Nanobody design against a Bradyrhizobium PDZ domain-containing protein

The target was a PDZ domain-containing protein from an unclassified Bradyrhizobium.

Target sequence: MPTPGIAIVAASEAVAARLGTEGLIVVRTAPGSPAERAGIRGVDLSSGTLGDVITAADGKLVRRLSDLTDRIEQIGIGKPVRLSLRCEGGARDADVDIGRAH

Starting nanobody, numbered sequentially along the chain: EVQLQESGGGLVQAGGSLRLSCAASGRTSGLLLMGWFRQAPGKEREFVAEILLDGDITYYADSVKGRFTISRDNAKNTVYLQMNSLKPEDTAVYYCAAIQLGRNRYVYWGQGTQVTVSS

Here is the predicted structure of the unmutated complex.
């Protein structure tokens, strides 16, 4: 599902639950988006690389899309949100500027 | 194990249309993303289109936007590529691919179907 503000497409909560994943599975980032510029990666179909999973925003747990979008709405356009990410091999943080979806 | 079988390829004149199908069979639970790639002789395989099976969200290569449409049936095991306004540069072997998420991550590829667009 697309997210306004940082322009990612995430798998639904139902998919994440079925796969046993805690957090939002990023499927794709929009080209030229704040998420792409921050180095957030989606699923690569050709290689089978599972990209990033968003686990927290500004230290607050993210389990479903509304957790993320609520935080983004509180922060507002033009400011960053700190996302906690897990990927193959580890965890990291990324600062992502909040902007319009396009 | 998942098997992917493409069909619908063939010879068509420029400006024509074809519809490709990709049927997934076997242990298909956990399929997340399916899509189409193509490979012309002497070239590397390139992305064409993909569909997220959760919510039917699609993405296309720039070279096919507005001409090709990816979709699936409600059973979620068959994906289609409707190809309109075909051009000679669309000539390639078209491959279906899928990623399955479960305990492990698996990528599957079909055997390919030839599409030939004559001028």
């Amino acid at each position: 599902m697309p997210t306004p503000g940082i322009a990612i497409v995430a798998a639904s909560e139902a998919v994440a639950a079925r796969l046993g994943t805690e957090g939002l599975i990023v499927v794709r980032t929009a080209p030229g988006s704040p998420a792409e510029r921050a180095g957030i990666r989606g699923v690569d179909l050709s290689s089978g690389t599972l990209g990033d999973v968003i686990t927290a925003a500004d230290g607050k747990l993210v389990r479903r899309l509304s957790d993320l979008t609520d935080r983004i709405e509180q922060i507002g356009i033009g400011k960053p949100v700190r996302l906690s990410l897990r990927c193959e091999g580890g965890a990291r943080d990324a600062d992502v500027d909040i902007g319009r979806a396009h | 194990e998942v098997q992917l079988q493409e069909s619908g390829g063939g010879l068509v004149q420029a400006g024509g249309s074809l519809r490709l199908s990709c049927a997934a069979s076997g242990r298909t639970s956990g399929l997340l993303l399916m899509g189409w790639f193509r490979q012309a002789p002497g070239k590397e395989r390139e992305f064409v289109a993909e569909i997220l099976l959760d919510g039917d969200i699609t993405y296309y290569a720039d070279s096919v936007k507005g001409r090709f449409t990816i979709s699936r049936d409600n059973a979620k095991n068959t994906v289609y590529l409707q190809m309109n306004s075909l051009k000679p540069e669309d000539t390639a072997v078209y491959y279906c691919a899928a990623i399955q998420l479960g305990r492990n991550r698996y990528v599957y590829w079909g055997q390919g179907t030839q599409v030939t667009v004559s001028s």

All structures and binding effects described here were computed, and none was measured.

Step 1 changed L to I at position 33, in the nanobody's CDR1, and predicted binding was weaker. Both side chains lay against the target's V27, V43 and L45, so the contacts did not explain the loss. The starting design remained the parent, the best design so far.

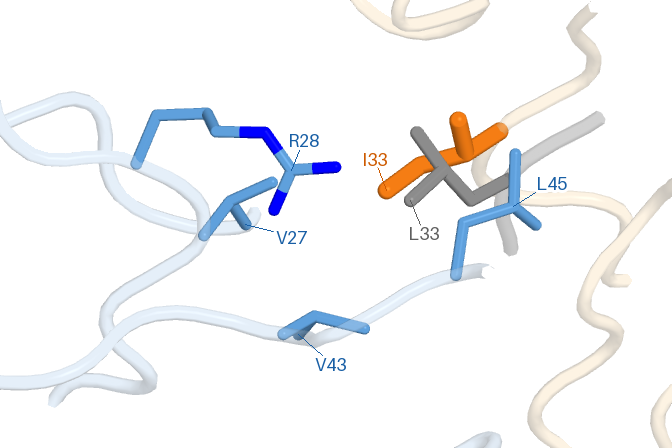
L to I at position 33 near target V27, R28, V43 and L45, with the old side chain gray, the new one orange and the target's residues blue. The close-ups each come from a single predicted structure, whose polar contacts are dashed; the text goes by what most predictions agree on, which may be fewer bonds.

Step 2 combined L to F at position 32 in CDR1 with R to L at position 105 in CDR3, for a predicted gain. L32 had only grazed target V15 and V43, whereas F32 rested on A11 and V15. L105 gave up the arginine's salt bridge to target E88 and hydrogen bond to the G48 backbone, but stayed against G48, T49 and L50 and reached L19. Both changes plausibly suited these largely nonpolar surfaces, though their effects could not be separated. This design became the parent.

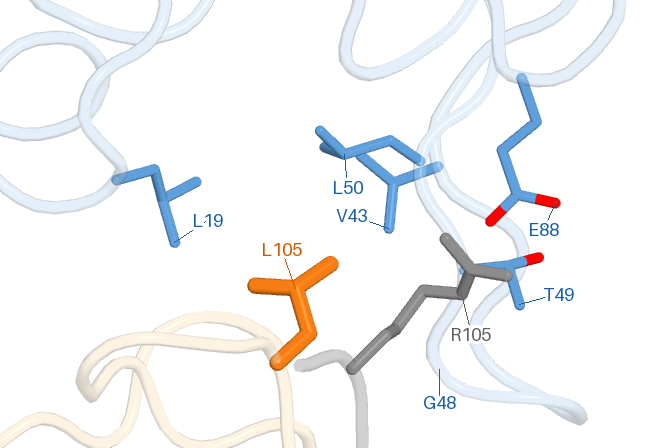
R to L at position 105, with target L19, V43, G48, T49, L50 and E88.

Step 3 changed E to D at position 50 in CDR2, along with L to W at position 101 and L to F at position 105 in CDR3. Predicted binding was much weaker, and the complex could not be modelled reliably. In the parent, the binder's E50 formed a salt bridge with target R28, while L101 and L105 flanked target L19. The shorter acid may have fallen out of reach, or the rings may have crowded the interface. The parent was kept.

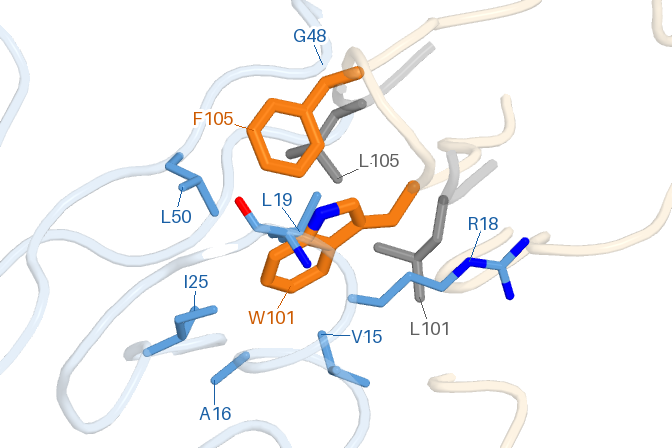
L to F at position 105 and L to W at position 101, laid onto the parent's pose, with target V15, R18, L19 and L50 among the residues drawn.

In step 4, G to T at position 35 (CDR1), Y to Q at position 59 (CDR2) and R to W at position 103 (CDR3) brought a large predicted loss. No dependable binding mode emerged, and the changes were dropped. Y59 had lain against target R28, while G35 and R103 had only brushed L45 and L19, respectively. Losing the tyrosine ring or adding bulk at either other site could have been responsible.

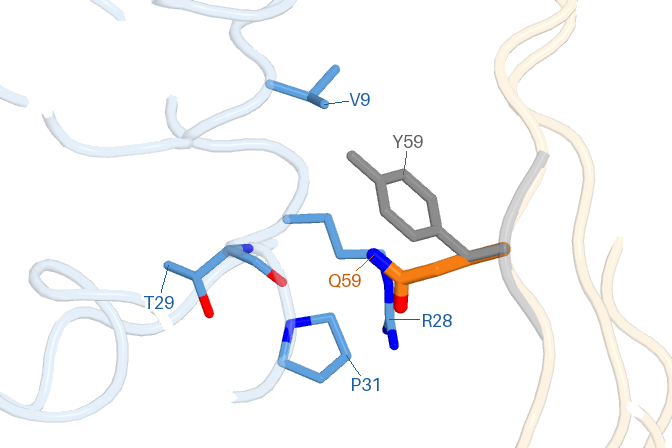
Y to Q at position 59, laid onto the parent's pose, with target V9, R28, T29 and P31.

Step 5, N to V at position 104 in CDR3, left predicted binding about the same. Either residue made only glancing contact with target L19, so a nonpolar side chain apparently had little to bury. The change was not kept.

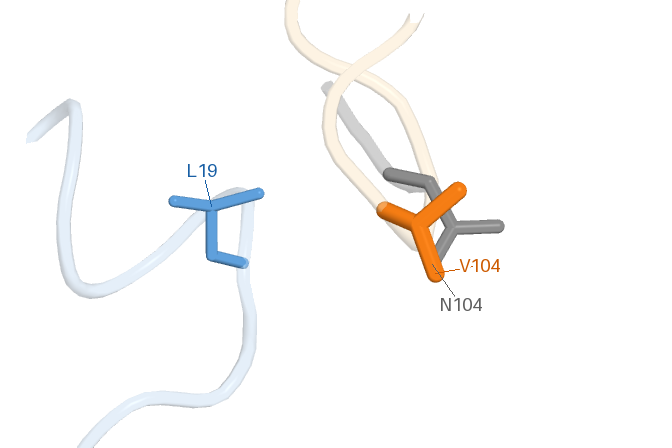
N to V at position 104, with target L19.

Step 6 paired F to I at position 32 with N to G at position 104, and predicted binding fell sharply. The variant had no reliable pose and was discarded. It lacked the ring that had covered target A11 and V15, a likelier cause than losing N104's marginal contact with L19, although the glycine may also have loosened CDR3.

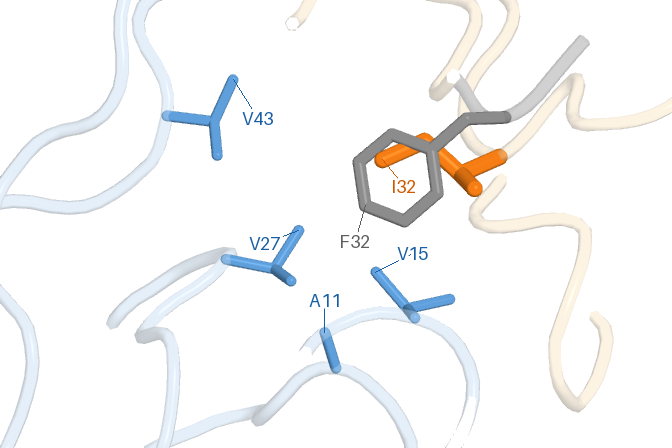
F to I at position 32, with target A11, V15, V27 and V43.

With G to N at position 30 in CDR1, step 7 gave stronger predicted binding. The contacts offered no clear reason: N30, like the glycine, scarcely reached target R18, and the binder's L101 lost its backbone hydrogen bond to that residue. The variant became the parent.

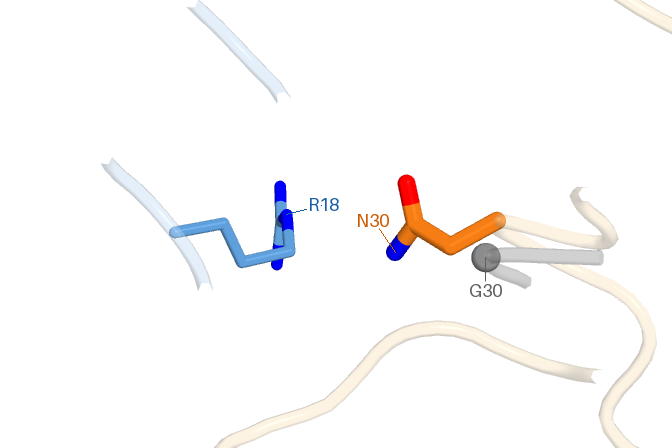
G to N at position 30, with target R18.

Step 8 made the changes L to I at position 33, L to I at position 52 in CDR2, and L to V at position 101, producing a predicted gain. I33 touched target V43 and L45, where the parent's leucine reached only L45. I52 stayed on V27, and V101 on V15, R18 and L19. Elsewhere, N30 gained a hydrogen bond to target R18, F32 reached V27 and I57 reached P2, while L105 left T49. The β-branched side chains may have let the loops settle differently. Since I33 alone had brought a predicted loss in step 1, its effect probably depended on its neighbours, or the other changes outweighed it. The whole set passed into the new parent.

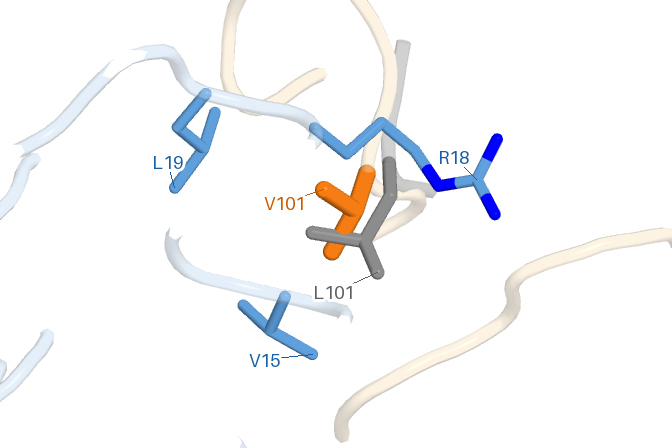
L to V at position 101, with target V15, R18 and L19.

Step 9 changed I to V at position 57 in CDR2 and L to R at position 105, with a large predicted loss. V57 held on to target V9 but not P2. R105 recovered the hydrogen bond to the G48 backbone but lost the leucine's contacts with L19 and V43, and V101 drew away from V15. New hydrogen bonds apparently did not repay the lost nonpolar contact, and the parent stood.

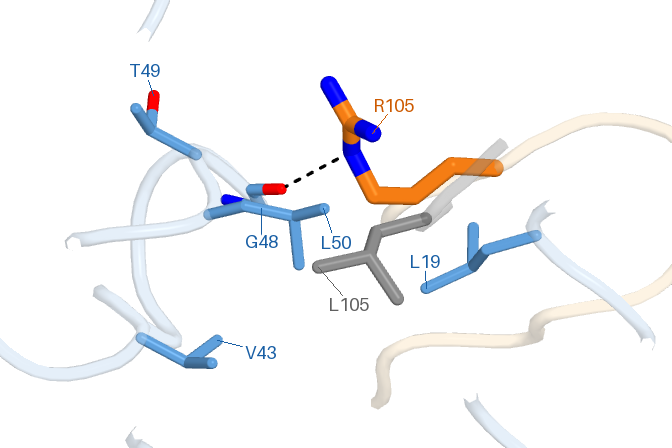
L to R at position 105, with target L19, V43, G48, T49 and L50.

Predicted binding was far weaker in step 10, which changed G to L at position 55 in CDR2, and I to L at position 99 and V to T at position 107 in CDR3. The variant could not be placed with confidence and was set aside. G55 had made no consistent contact, but I99 had sat on target L45 and G48, and V107 on S47. Altered shape or polarity against that target loop may have unsettled the fit.

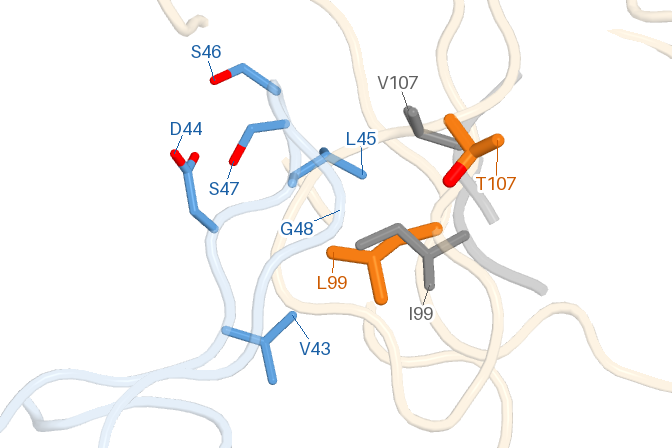
I to L at position 99 and V to T at position 107, laid onto the parent's pose, with target V43 through G48.

Step 11 tried G to L at position 55 with N to G at position 104, and predicted binding hardly moved. L55 picked up target M1 and G104 still skimmed L19, while the binder lost contacts with P31, V15 and V43. Neither change was kept. That both were tolerated pointed toward position 32 as the trouble in step 6, and positions 99 or 107 in step 10.

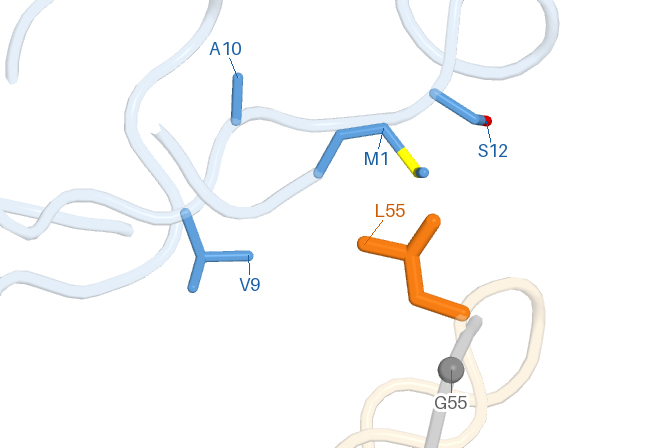
G to L at position 55, with target M1, V9, A10 and S12.

In step 12, Q to E at position 100 and Y to S at position 106 made no real difference to predicted binding. Neither CDR3 position engaged the target consistently before or after, which probably explained the tolerance. The parent was unchanged.

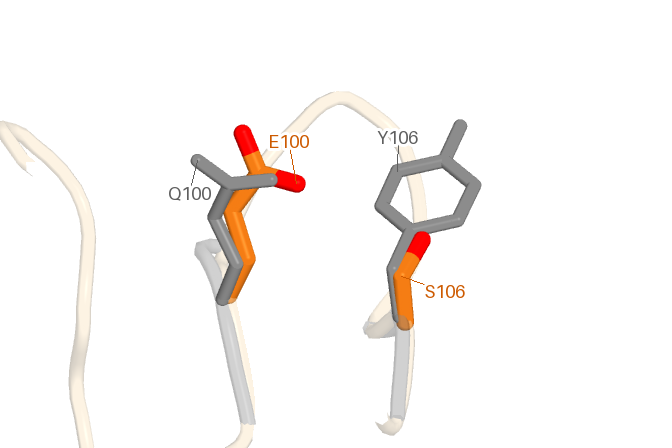
Q to E at position 100 and Y to S at position 106, with no target residue near enough to draw.

Step 13, I to F at position 99, caused a large predicted loss. The ring kept target L45 and G48 and added V43 and L50, but L105 lost V43, V101 stopped packing on R18 and I57 lost P2. The larger side chain seemed to make its contacts by displacing others, and it was not adopted.

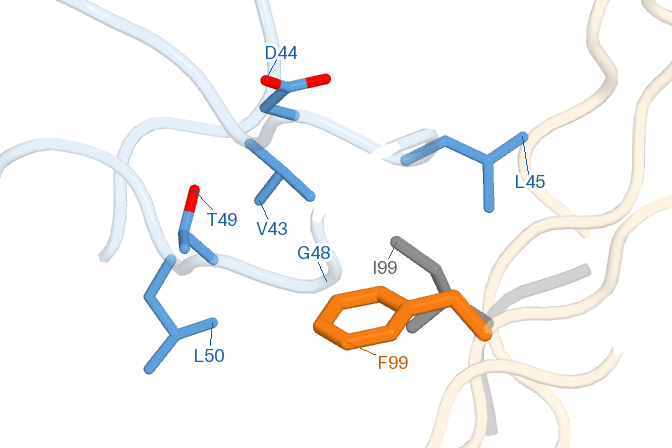
I to F at position 99, with target V43, D44, L45, G48, T49 and L50.

Step 14 restored N to G at position 30, I to L at position 52 and L to R at position 105, and predicted binding was much weaker. G30 lost the hydrogen bond to target R18, while L52 still met V27. R105 regained its bonds to E88 and the G48 backbone but again gave up L19 and V43. As in step 9, polar bonds appeared a poor substitute for the leucine's packing, though the other changes may have contributed. The parent stayed.

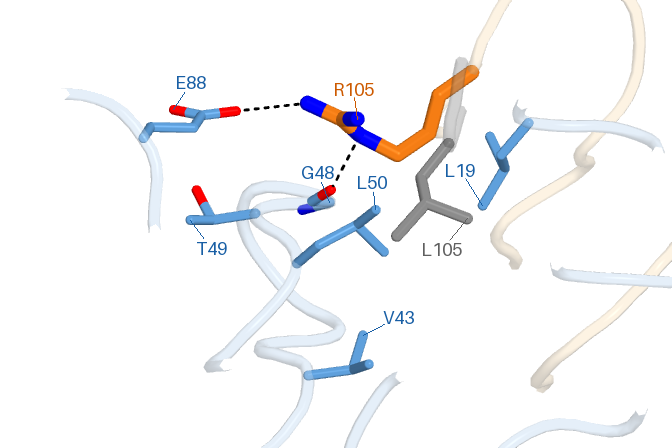
L to R at position 105, with target L19, V43, G48, T49, L50 and E88.

A large predicted loss followed step 15, which changed N to Q at position 30, I to V at position 99 and L to F at position 105. The longer Q30 touched target R18 without hydrogen bonding to it, the shorter V99 lost G48, and F105 traded L19 for T49. Each kept its general chemistry, suggesting that length and shape mattered. None was carried forward.

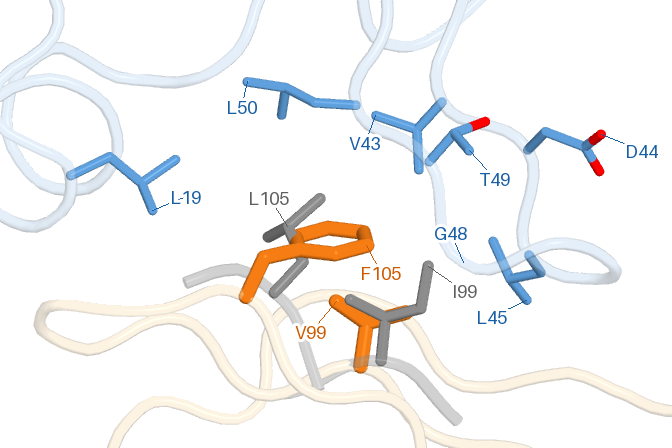
L to F at position 105 and I to V at position 99, with target L19, V43, L45, G48, T49 and L50 among the residues drawn.

Step 16 changed A to M at position 97 in CDR3 and L to V at position 105, and predicted binding was weaker. M97 lay on target L45 as the alanine had, and V105 kept L19, G48 and L50 but missed V43. The binder's F47 and E50 gained contact with L45, while I33, F37 and I99 lost V43, S46 and G48, respectively. The methionine may have shifted that target loop, or the valine may have been too short. The parent was retained.

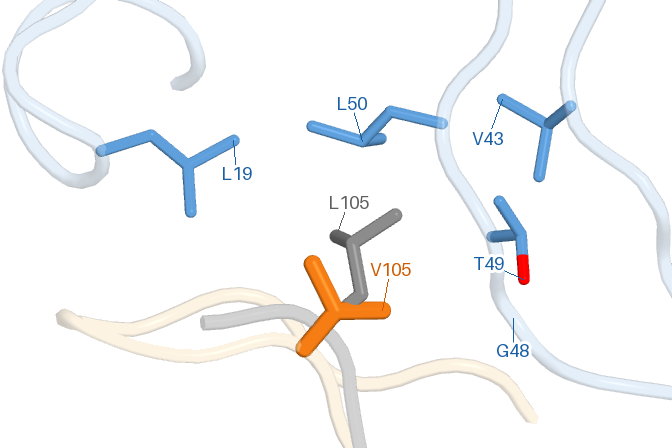
L to V at position 105, with target L19, V43, G48, T49 and L50.

Step 17 combined I to V at position 99 with L to T at position 105, for much weaker predicted binding. V99 again kept only target L45, and the small, polar T105 touched only G48, leaving L19, V43 and L50. V101 also stopped packing on V15 and R18. CDR3 had probably lost too much nonpolar contact, and the variant was dropped.

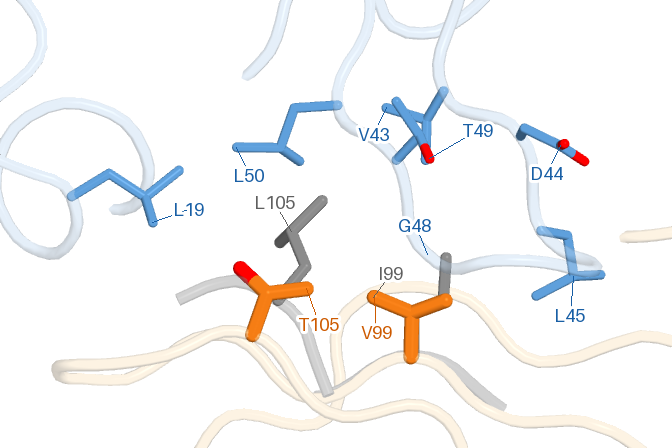
L to T at position 105 and I to V at position 99, with target L19, V43, L45, G48 and L50 among the residues drawn.

The best design was the one from step 8, carrying N30, F32, I33, I52, V101 and L105. Its interface was modelled with confidence, and its predicted binding was far stronger than that of the start.

Final sequence: EVQLQESGGGLVQAGGSLRLSCAASGRTSNLFIMGWFRQAPGKEREFVAEIILDGDITYYADSVKGRFTISRDNAKNTVYLQMNSLKPEDTAVYYCAAIQVGRNLYVYWGQGTQVTVSS

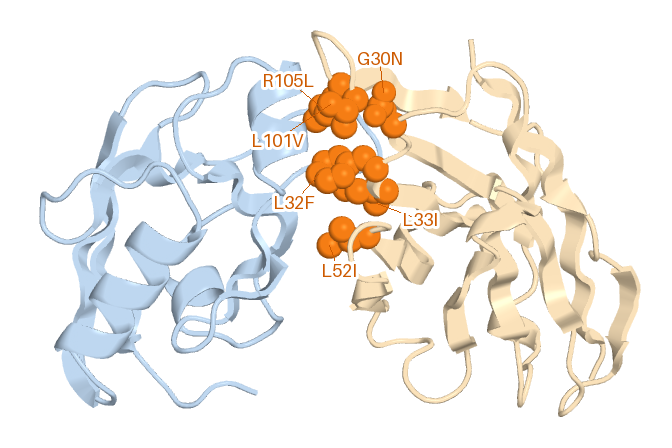
The final complex, with the target pale blue, the binder pale orange and side chains that differ from the start as orange spheres.

Overall, the predictions favored closely fitted nonpolar side chains, though most changes were tested only in groups. In CDR3, that meant leucine at 105 across target L19, V43, G48 and L50, isoleucine at 99 on L45 and G48, and a compact valine at 101 against the helix bearing V15, R18 and L19. In CDR1, they favored an aromatic ring at 32 over target A11, V15 and V27, and asparagine at 30 beside R18. The binder's I33, I52 and I57 covered further nonpolar surface, E50 and Y59 met target R28, and F37, A97, V107 and W109 lined the target loop from L45 to S47. Binder positions 55, 100, 104 and 106 tolerated substitution without a predicted gain. The predictions argued against a larger or smaller side chain at 99, against charged, polar, aromatic or shorter residues at 105, and against trading well-fitted nonpolar contact for hydrogen bonds or a salt bridge.